Interviewer: The binder covers a patch of hydrophobic side chains and glutamates, together with the C-terminal tail, on a DUF1878 domain-containing protein from Priestia.

The target is: MDEQLLKRLDLIEYRQELLFRNDNFSRFIFQNNITRQQEEEIKELLESLAERLENNVLISKNSYETKFYEICPQSKYLYHDAENIIKSLCEDGQYIEVFIALYGGDSLKHKDYIDKLIKNNAVI

The starting binder, our first template, is: NKIRFLIKLYILQRKLKKAYKSGDDKYFDKFVDFVKQHPELQKKLKKFGFNFADGSYDFNSDDDYYKAKKIYRLLKEELEIELSQ

Modelled complex:
């Protein structure tokens, strides 16, 4: 079995999975050519930040963005990808606390967006 | 200050979502533990009859999700009042 052919088949299956999931995060993954491994590492990074917040450990925008671009070097040439990937998850109701902790200190820039996120989560 | 409360509110929401999706009771325990670790949350809940300090309030397995959801809703209403001021 050709190993390169198997890798191509896995990539095609992953991209079909992303189209089927069709949430904001999966569309971002698909549009930015993020791999399955990169998605897993990004989720692990975000989960670790959520755990730090839970334990009252400070988290840093600069530290997060540095680690994100180490995972996804192709995104260094795309404007605001580190911020936009969290926003895609927030629009699906995930990691809102992480986004606010990382970007909420830039208050005027993100105030309207955070206010919209709060309103969209009014129905529980 | 209000941002810190907002962050705590969404931490609690995430625990409820994990409990619902997984069916695993450990996320209700984590929800209660988080409330116990944050005296400001306990103070806001005390006026609604929730007292976590003396151990008199506990979750039963049959209605733990609905109790946690009620607590979350009450805290969210408190935040909305504070944001309107």
């Amino acid at each position: 079995m050709d190993e390169q052919l198997l890798k191509r088949l896995d990539l095609i299956e992953y991209r079909q999975e992303l189209l089927f999931r069709n949430d904001n995060f999966s569309r971002f993954i698909f549009q930015n050519n993020i791999t399955r491994q990169q998605e897993e590492e990004i989720k692990e990074l975000l989960e670790s930040l959520a755990e730090r917040l839970e334990n009252n450990v400070l988290i840093s925008k600069n530290s997060y963005e540095t680690k994100f671009y180490e995972i996804c070097p192709q995104s260094k040439y795309l404007y605001h990808d580190a911020e936009n990937i969290i926003k895609s998850l927030c629009e699906d109701g995930q990691y809102i606390e992480v986004f606010i902790a990382l970007y909420g200190g830039d208050s005027l820039k993100h105030k309207d967006y955070i206010d919209k996120l709060i309103k969209n989560n009014a129905v529980i | 200050n209000k941002i810190r409360f907002l962050i705590k509110l969404y931490i609690l929401q995430r625990k409820l979502k994990k409990a619902y999706k997984s069916g695993d009771d450990k996320y209700f325990d984590k929800f209660v533990d988080f409330v116990k670790q944050h005296p400001e949350l306990q103070k806001k809940l005390k006026k609604f009859g929730f007292n976590f300090a003396d151990g008199s309030y506990d979750f039963n397995s049959d209605d733990d999700y609905y109790k946690a959801k009620k607590i979350y809703r009450l805290l969210k209403e408190e935040l909305e009042i504070e944001l309107s001021q």

Designer: None of these binders has been made or assayed, so all structures and binding effects are predictions. The binder's helix 1 lies across the patch, while helix 4 meets the tail.

Interviewer: How do Q13F, K21S and H38Q change binding?

Designer: They erode predicted binding, so the template stays. In helix 1, Q13 grazes target G93, N121 and I124, and K21 has no stable partner; loop residue H38 brushes target N56. The variant cannot be placed reliably, and such faint contacts don't explain why.

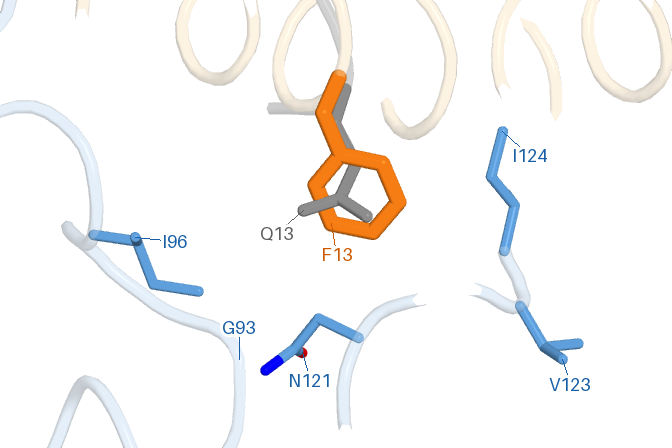
Q13F near target G93, N121 and I124, with the old side chain gray, the new orange and target residues blue. Each close-up shows one of several predicted models, with close polar atoms joined by dashes; only those that persist from model to model count as bonds in the text.

Interviewer: How do L6K and K76Q alter recognition?

Designer: Modelled recognition worsens. L6 rests against target I100 and I118, and K76, in helix 4, against target A122. No dependable pose emerges, perhaps because a charged lysine suits those isoleucines poorly.

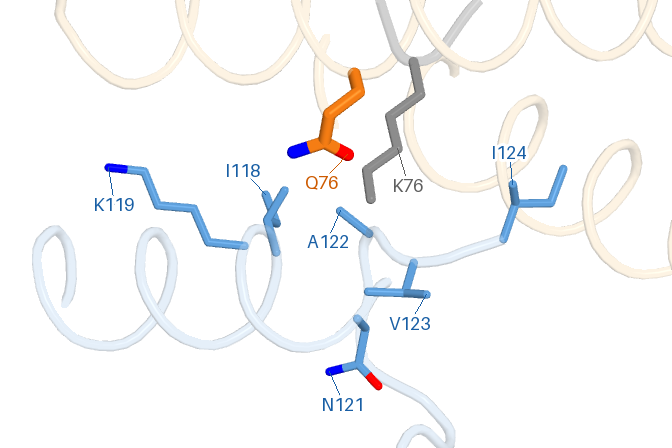
K76Q near target A122, V123 and I124.

Interviewer: Briefly, what about I11T with K76Q?

Designer: They impair predicted binding. I11 lies against target L53, E54 and E97, and threonine offers less hydrophobic surface. But the new contacts are uncertain, and K76Q is present again, so neither change can be singled out.

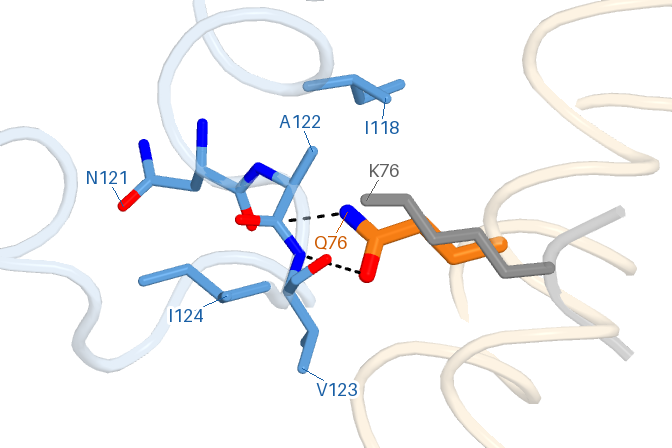
K76Q beside target I118, N121 and A122.

Interviewer: Are R14L, K18H and H38M harmful or helpful?

Designer: Very harmful in the prediction, with no clear placement. R14 forms salt bridges with target E47 and E97, and K18 with E47. Removing both positive charges beside these acids may be the cost.

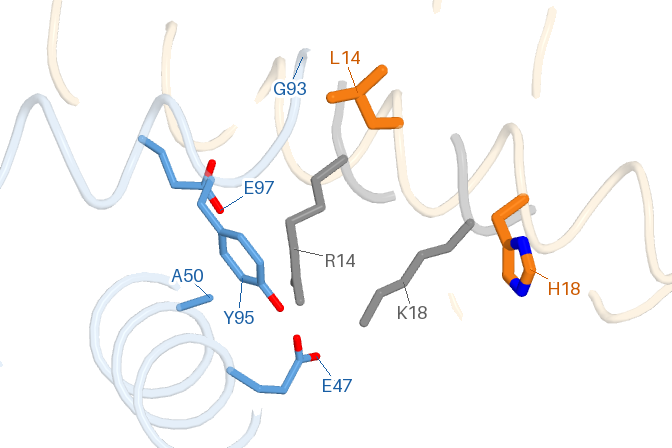
R14L and K18H, overlaid on the template's pose, near target E47 and E97.

Interviewer: What do L6F and I11K do to binding?

Designer: They sharply erode computed binding, leaving the pose unresolved. Phenylalanine may crowd target I100 and I118, where L6 fits, while lysine would bring charge beside target L53.

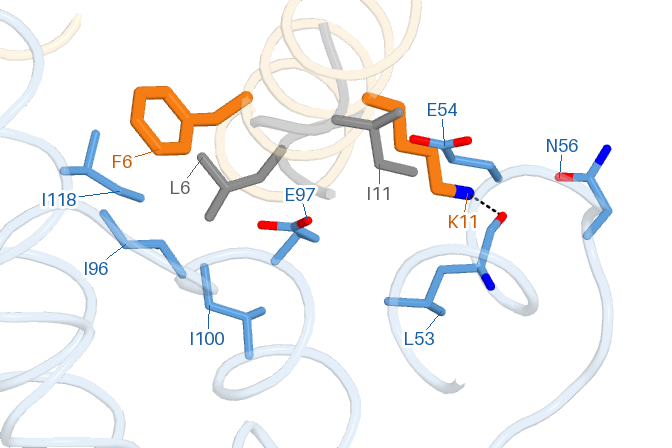
L6F and I11K near target L53, I100 and I118.

Interviewer: How does recognition respond to I11V, R14V and L83F?

Designer: It is predicted to worsen. The valines shorten one side chain touching target L53 and another bridging target E47 and E97, while L83, in helix 4, only skims target I118. Lost reach is plausible, though no reliable pose confirms it.

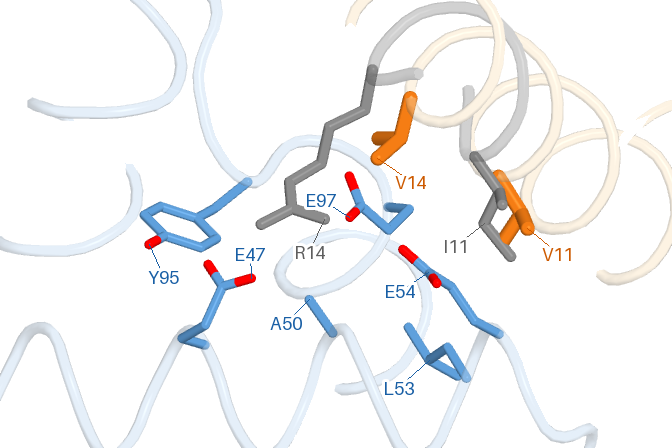
I11V and R14V near target E47, L53 and E97.

Interviewer: In short, R14L, K15N and K17E?

Designer: They greatly impair expected binding. R14 and K15 pair with target glutamates, and K17 hydrogen-bonds to the target's G93 backbone. The new arrangement is uncertain, but removing three positive charges and adding an acid probably suits this acidic surface badly.

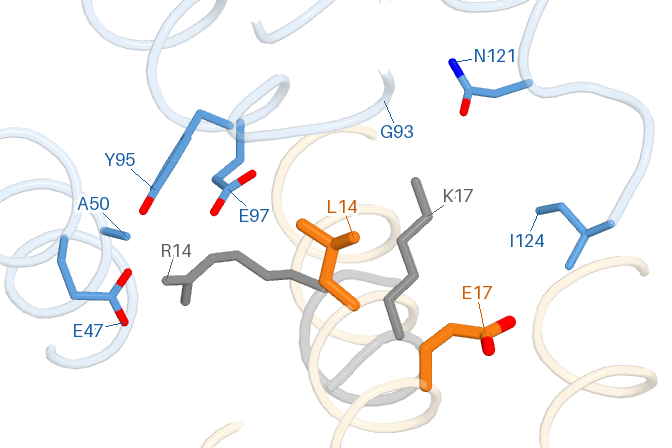
R14L and K17E, overlaid on the template's pose, near target E47, G93 and E97.

Interviewer: Do K18R, K21T and H38T help or harm?

Designer: They harm the modelled complex, which has no convincing pose. Arginine keeps the charge that K18 offers target E47, and the other two positions make little contact, so the cause is unclear.

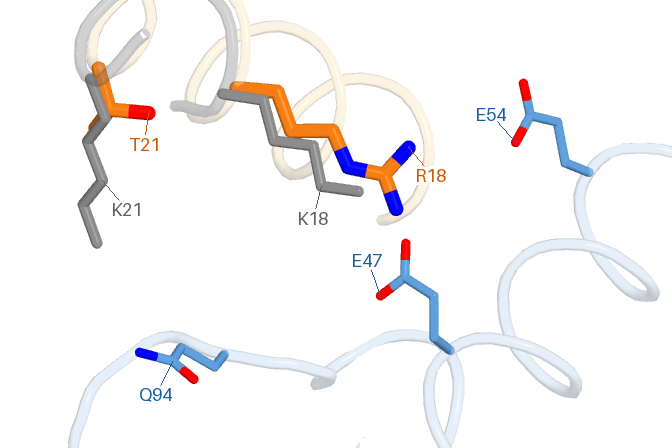
K18R and K21T, overlaid on the template's pose, near target E47, E54 and Q94.

Interviewer: How do Y10F, I11T and K15L change binding?

Designer: They boost predicted binding greatly, and this variant becomes the template. F10 keeps tyrosine's contacts with target I96, E97 and I100 and adds I118 and N121; shedding the hydroxyl may let the ring settle among the isoleucines. T11 gives up target L53 and E97, and L15 loses a salt bridge, but both touch target E54. Binder I3 now reaches target I100, binder I7 meets target L53, and binder Q13 hydrogen-bonds to the target's N121 backbone. The credit belongs to the combination.

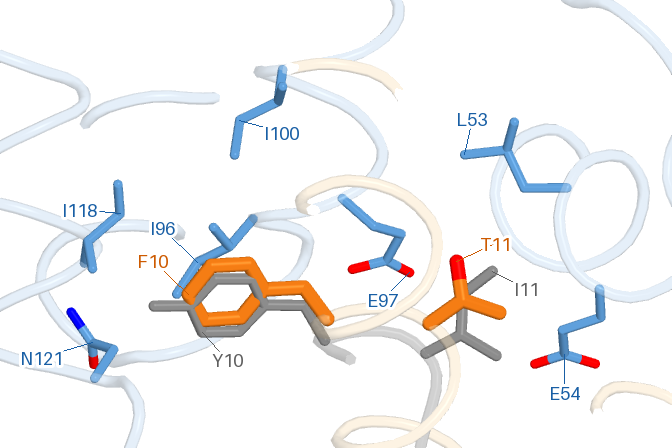
Y10F and I11T near target E54, I96, I100 and I118.

Interviewer: How do L6K, T11S and R14E alter recognition?

Designer: Computed recognition worsens severely, with no trustworthy pose. In the template, L6 touches target I118, T11 touches target E54, and R14 bridges target E47, E54 and E97. Glutamate probably repels those acids, and lysine beside an isoleucine may add to the damage.

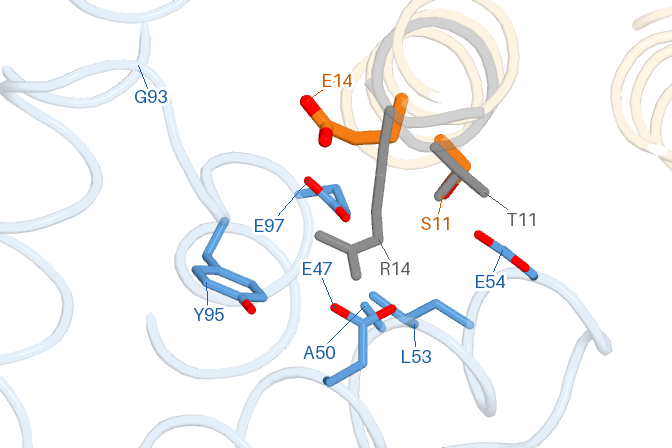
R14E and T11S near target E47, E54 and E97.

Interviewer: Briefly, K69R and L79F?

Designer: Little predicted effect, so neither is kept. In helix 4, R69 turns a glancing contact with target I124 into a backbone hydrogen bond, while F79, like leucine, hardly reaches target I118. Binder I3 loses target I100, possibly offsetting that bond.

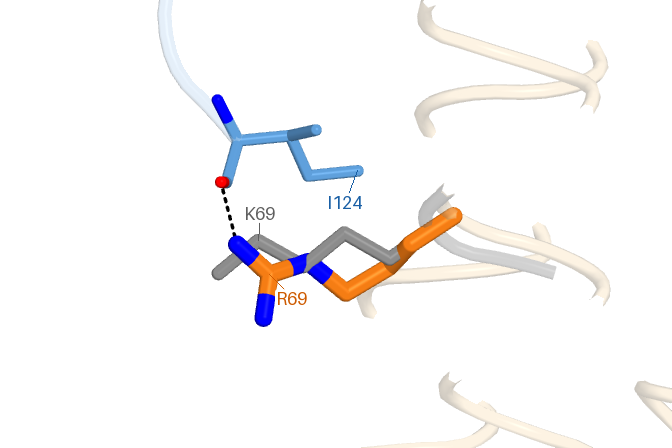
K69R beside target I124.

Interviewer: Are R14M and H38T harmful or helpful?

Designer: Roughly neutral in the model, so the template stands. M14 loses all three salt bridges but still lies against target E97. T38 swaps packing against target N56 for a hydrogen bond, and binder K8 bonds there too. Either these compensate, or the bridges matter less than they appear to.

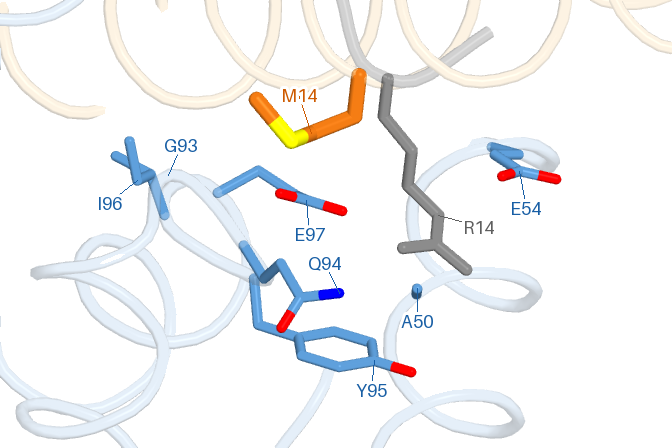
R14M near target A50, E54 and E97.

Interviewer: What do K18N and K69R do to binding?

Designer: They leave predicted binding about as it is, and are not carried forward. N18 loses the salt bridge to target E47, while R69 packs against target I124 and bonds to its backbone. The effects may cancel, or both be small.

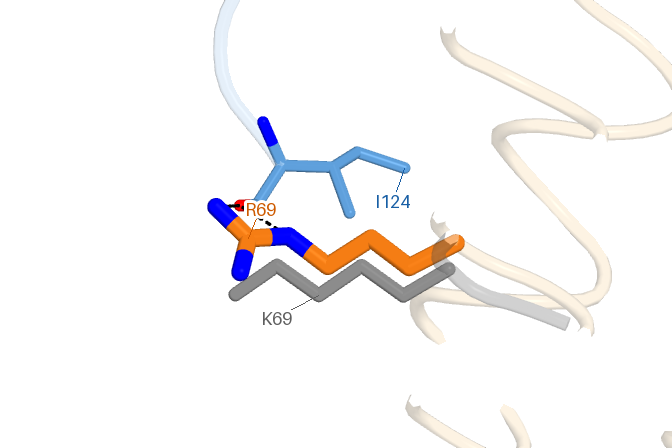
K69R next to target I124.

Interviewer: How does recognition fare with R14F and Y72V?

Designer: It is expected to worsen greatly. F14 touches target Y95 and E97 without salt bridges. In helix 4, Y72 rests on target I124, whereas V72 meets V123. Binder Q13 and K76 also lose target I124 and A122, respectively. Since the methionine variant tolerates losing the bridges, the rigid ring or a loosened hold on the tail seems the likelier cause.

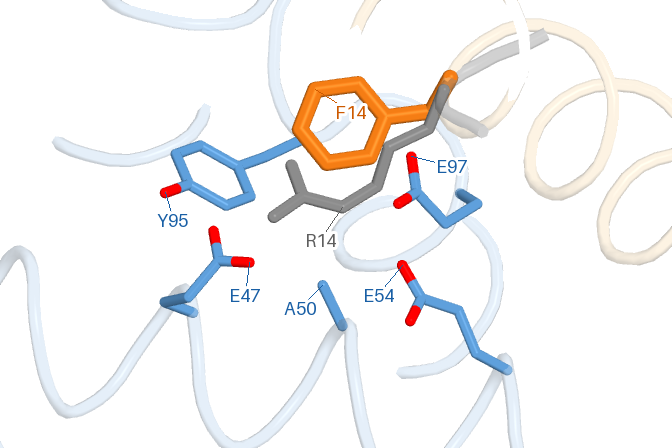
R14F near target E47, Y95 and E97.

Interviewer: H38N and K76E?

Designer: They improve predicted binding, and both enter the template. N38 makes less contact with target N56 than histidine does. E76 stays against target A122 and adds a hydrogen bond to the V123 backbone, which may steady the target's tail, though neither change is isolated.

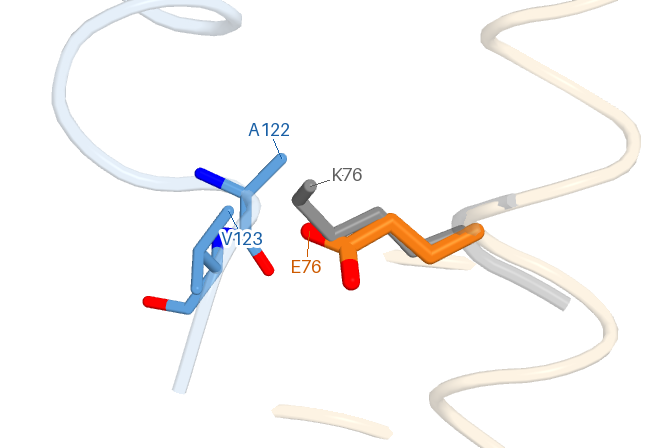
K76E beside target A122 and V123.

Interviewer: Do F10Y, F34W and L79V help or harm?

Designer: They harm the modelled complex badly and are dropped. Y10 loses target I100, N121 and A122, and binder Q13 and K17 lose their hydrogen bonds to the target's backbone. In helix 2, W34 keeps target E54, bonds to its backbone and reaches target N56, which binder Q37 also engages. V79 stays marginal at target I118, though binder L83 gains contact there. The restored hydroxyl at position 10 plausibly unsettles helix 1, outweighing these gains.

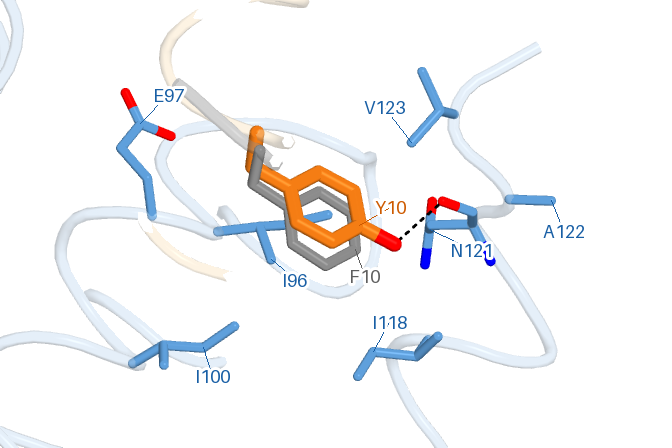
F10Y near target I96, I100, N121 and A122.

Interviewer: How do L16V, F34Y and Y57F change binding?

Designer: They boost computed binding, giving a new template. In helix 1, V16 settles against target I124, which leucine only grazes. Y34 lies against target E54 as phenylalanine does, and loop position 57 has no lasting contact either way. Closer packing on the tail may explain the gain, despite binder K18 losing a salt bridge to target E54.

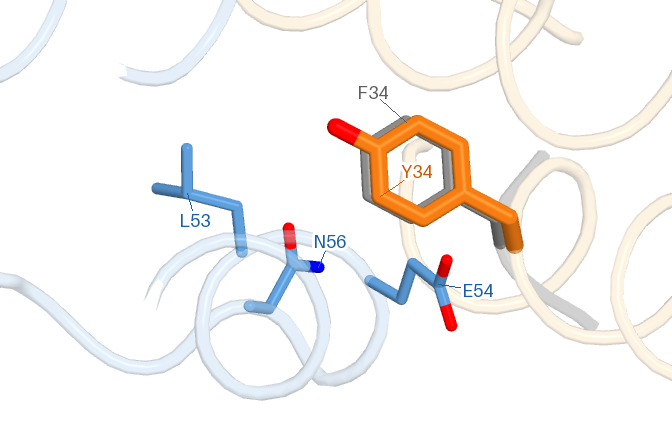
F34Y near target L53, E54 and N56.

Interviewer: Which design is best overall?

Designer: This template, carrying Y10F, I11T, K15L, L16V, F34Y, H38N, Y57F and K76E. It is predicted to bind far better than the start, with a confidently modelled interface.

Its sequence is: NKIRFLIKLFTLQRLVKKAYKSGDDKYFDKFVDYVKQNPELQKKLKKFGFNFADGSFDFNSDDDYYKAKKIYRLLEEELEIELSQ

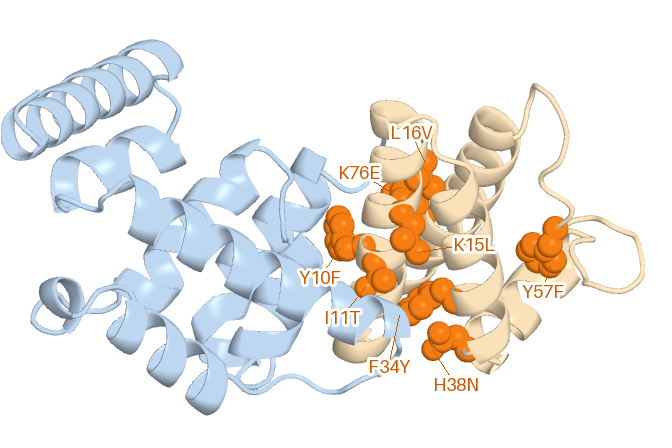
The final complex, with the target pale blue, the binder pale orange and side chains that differ from the start as orange spheres.

Interviewer: What does this target want from a binder?

Designer: The predictions favor a hydrophobic face on helix 1, with binder I3, L6, I7 and F10 covering target L53, I96, I100 and I118. Beside it, binder R14 and K18 meet the target's glutamates, although each can be replaced in some combinations, and binder T11, L15 and Y34 rest against target E54. Polar Q13 and K17 bond to the target's backbone, while binder V16, Y72 and E76 hold the tail around target A122 and I124.

They disfavor variants with lysine or phenylalanine at binder position 6, tyrosine restored at 10, an acid or aromatic ring at 14, valine at 72, or several positive charges stripped from helix 1. Those changes all come with others, so each warning remains an inference.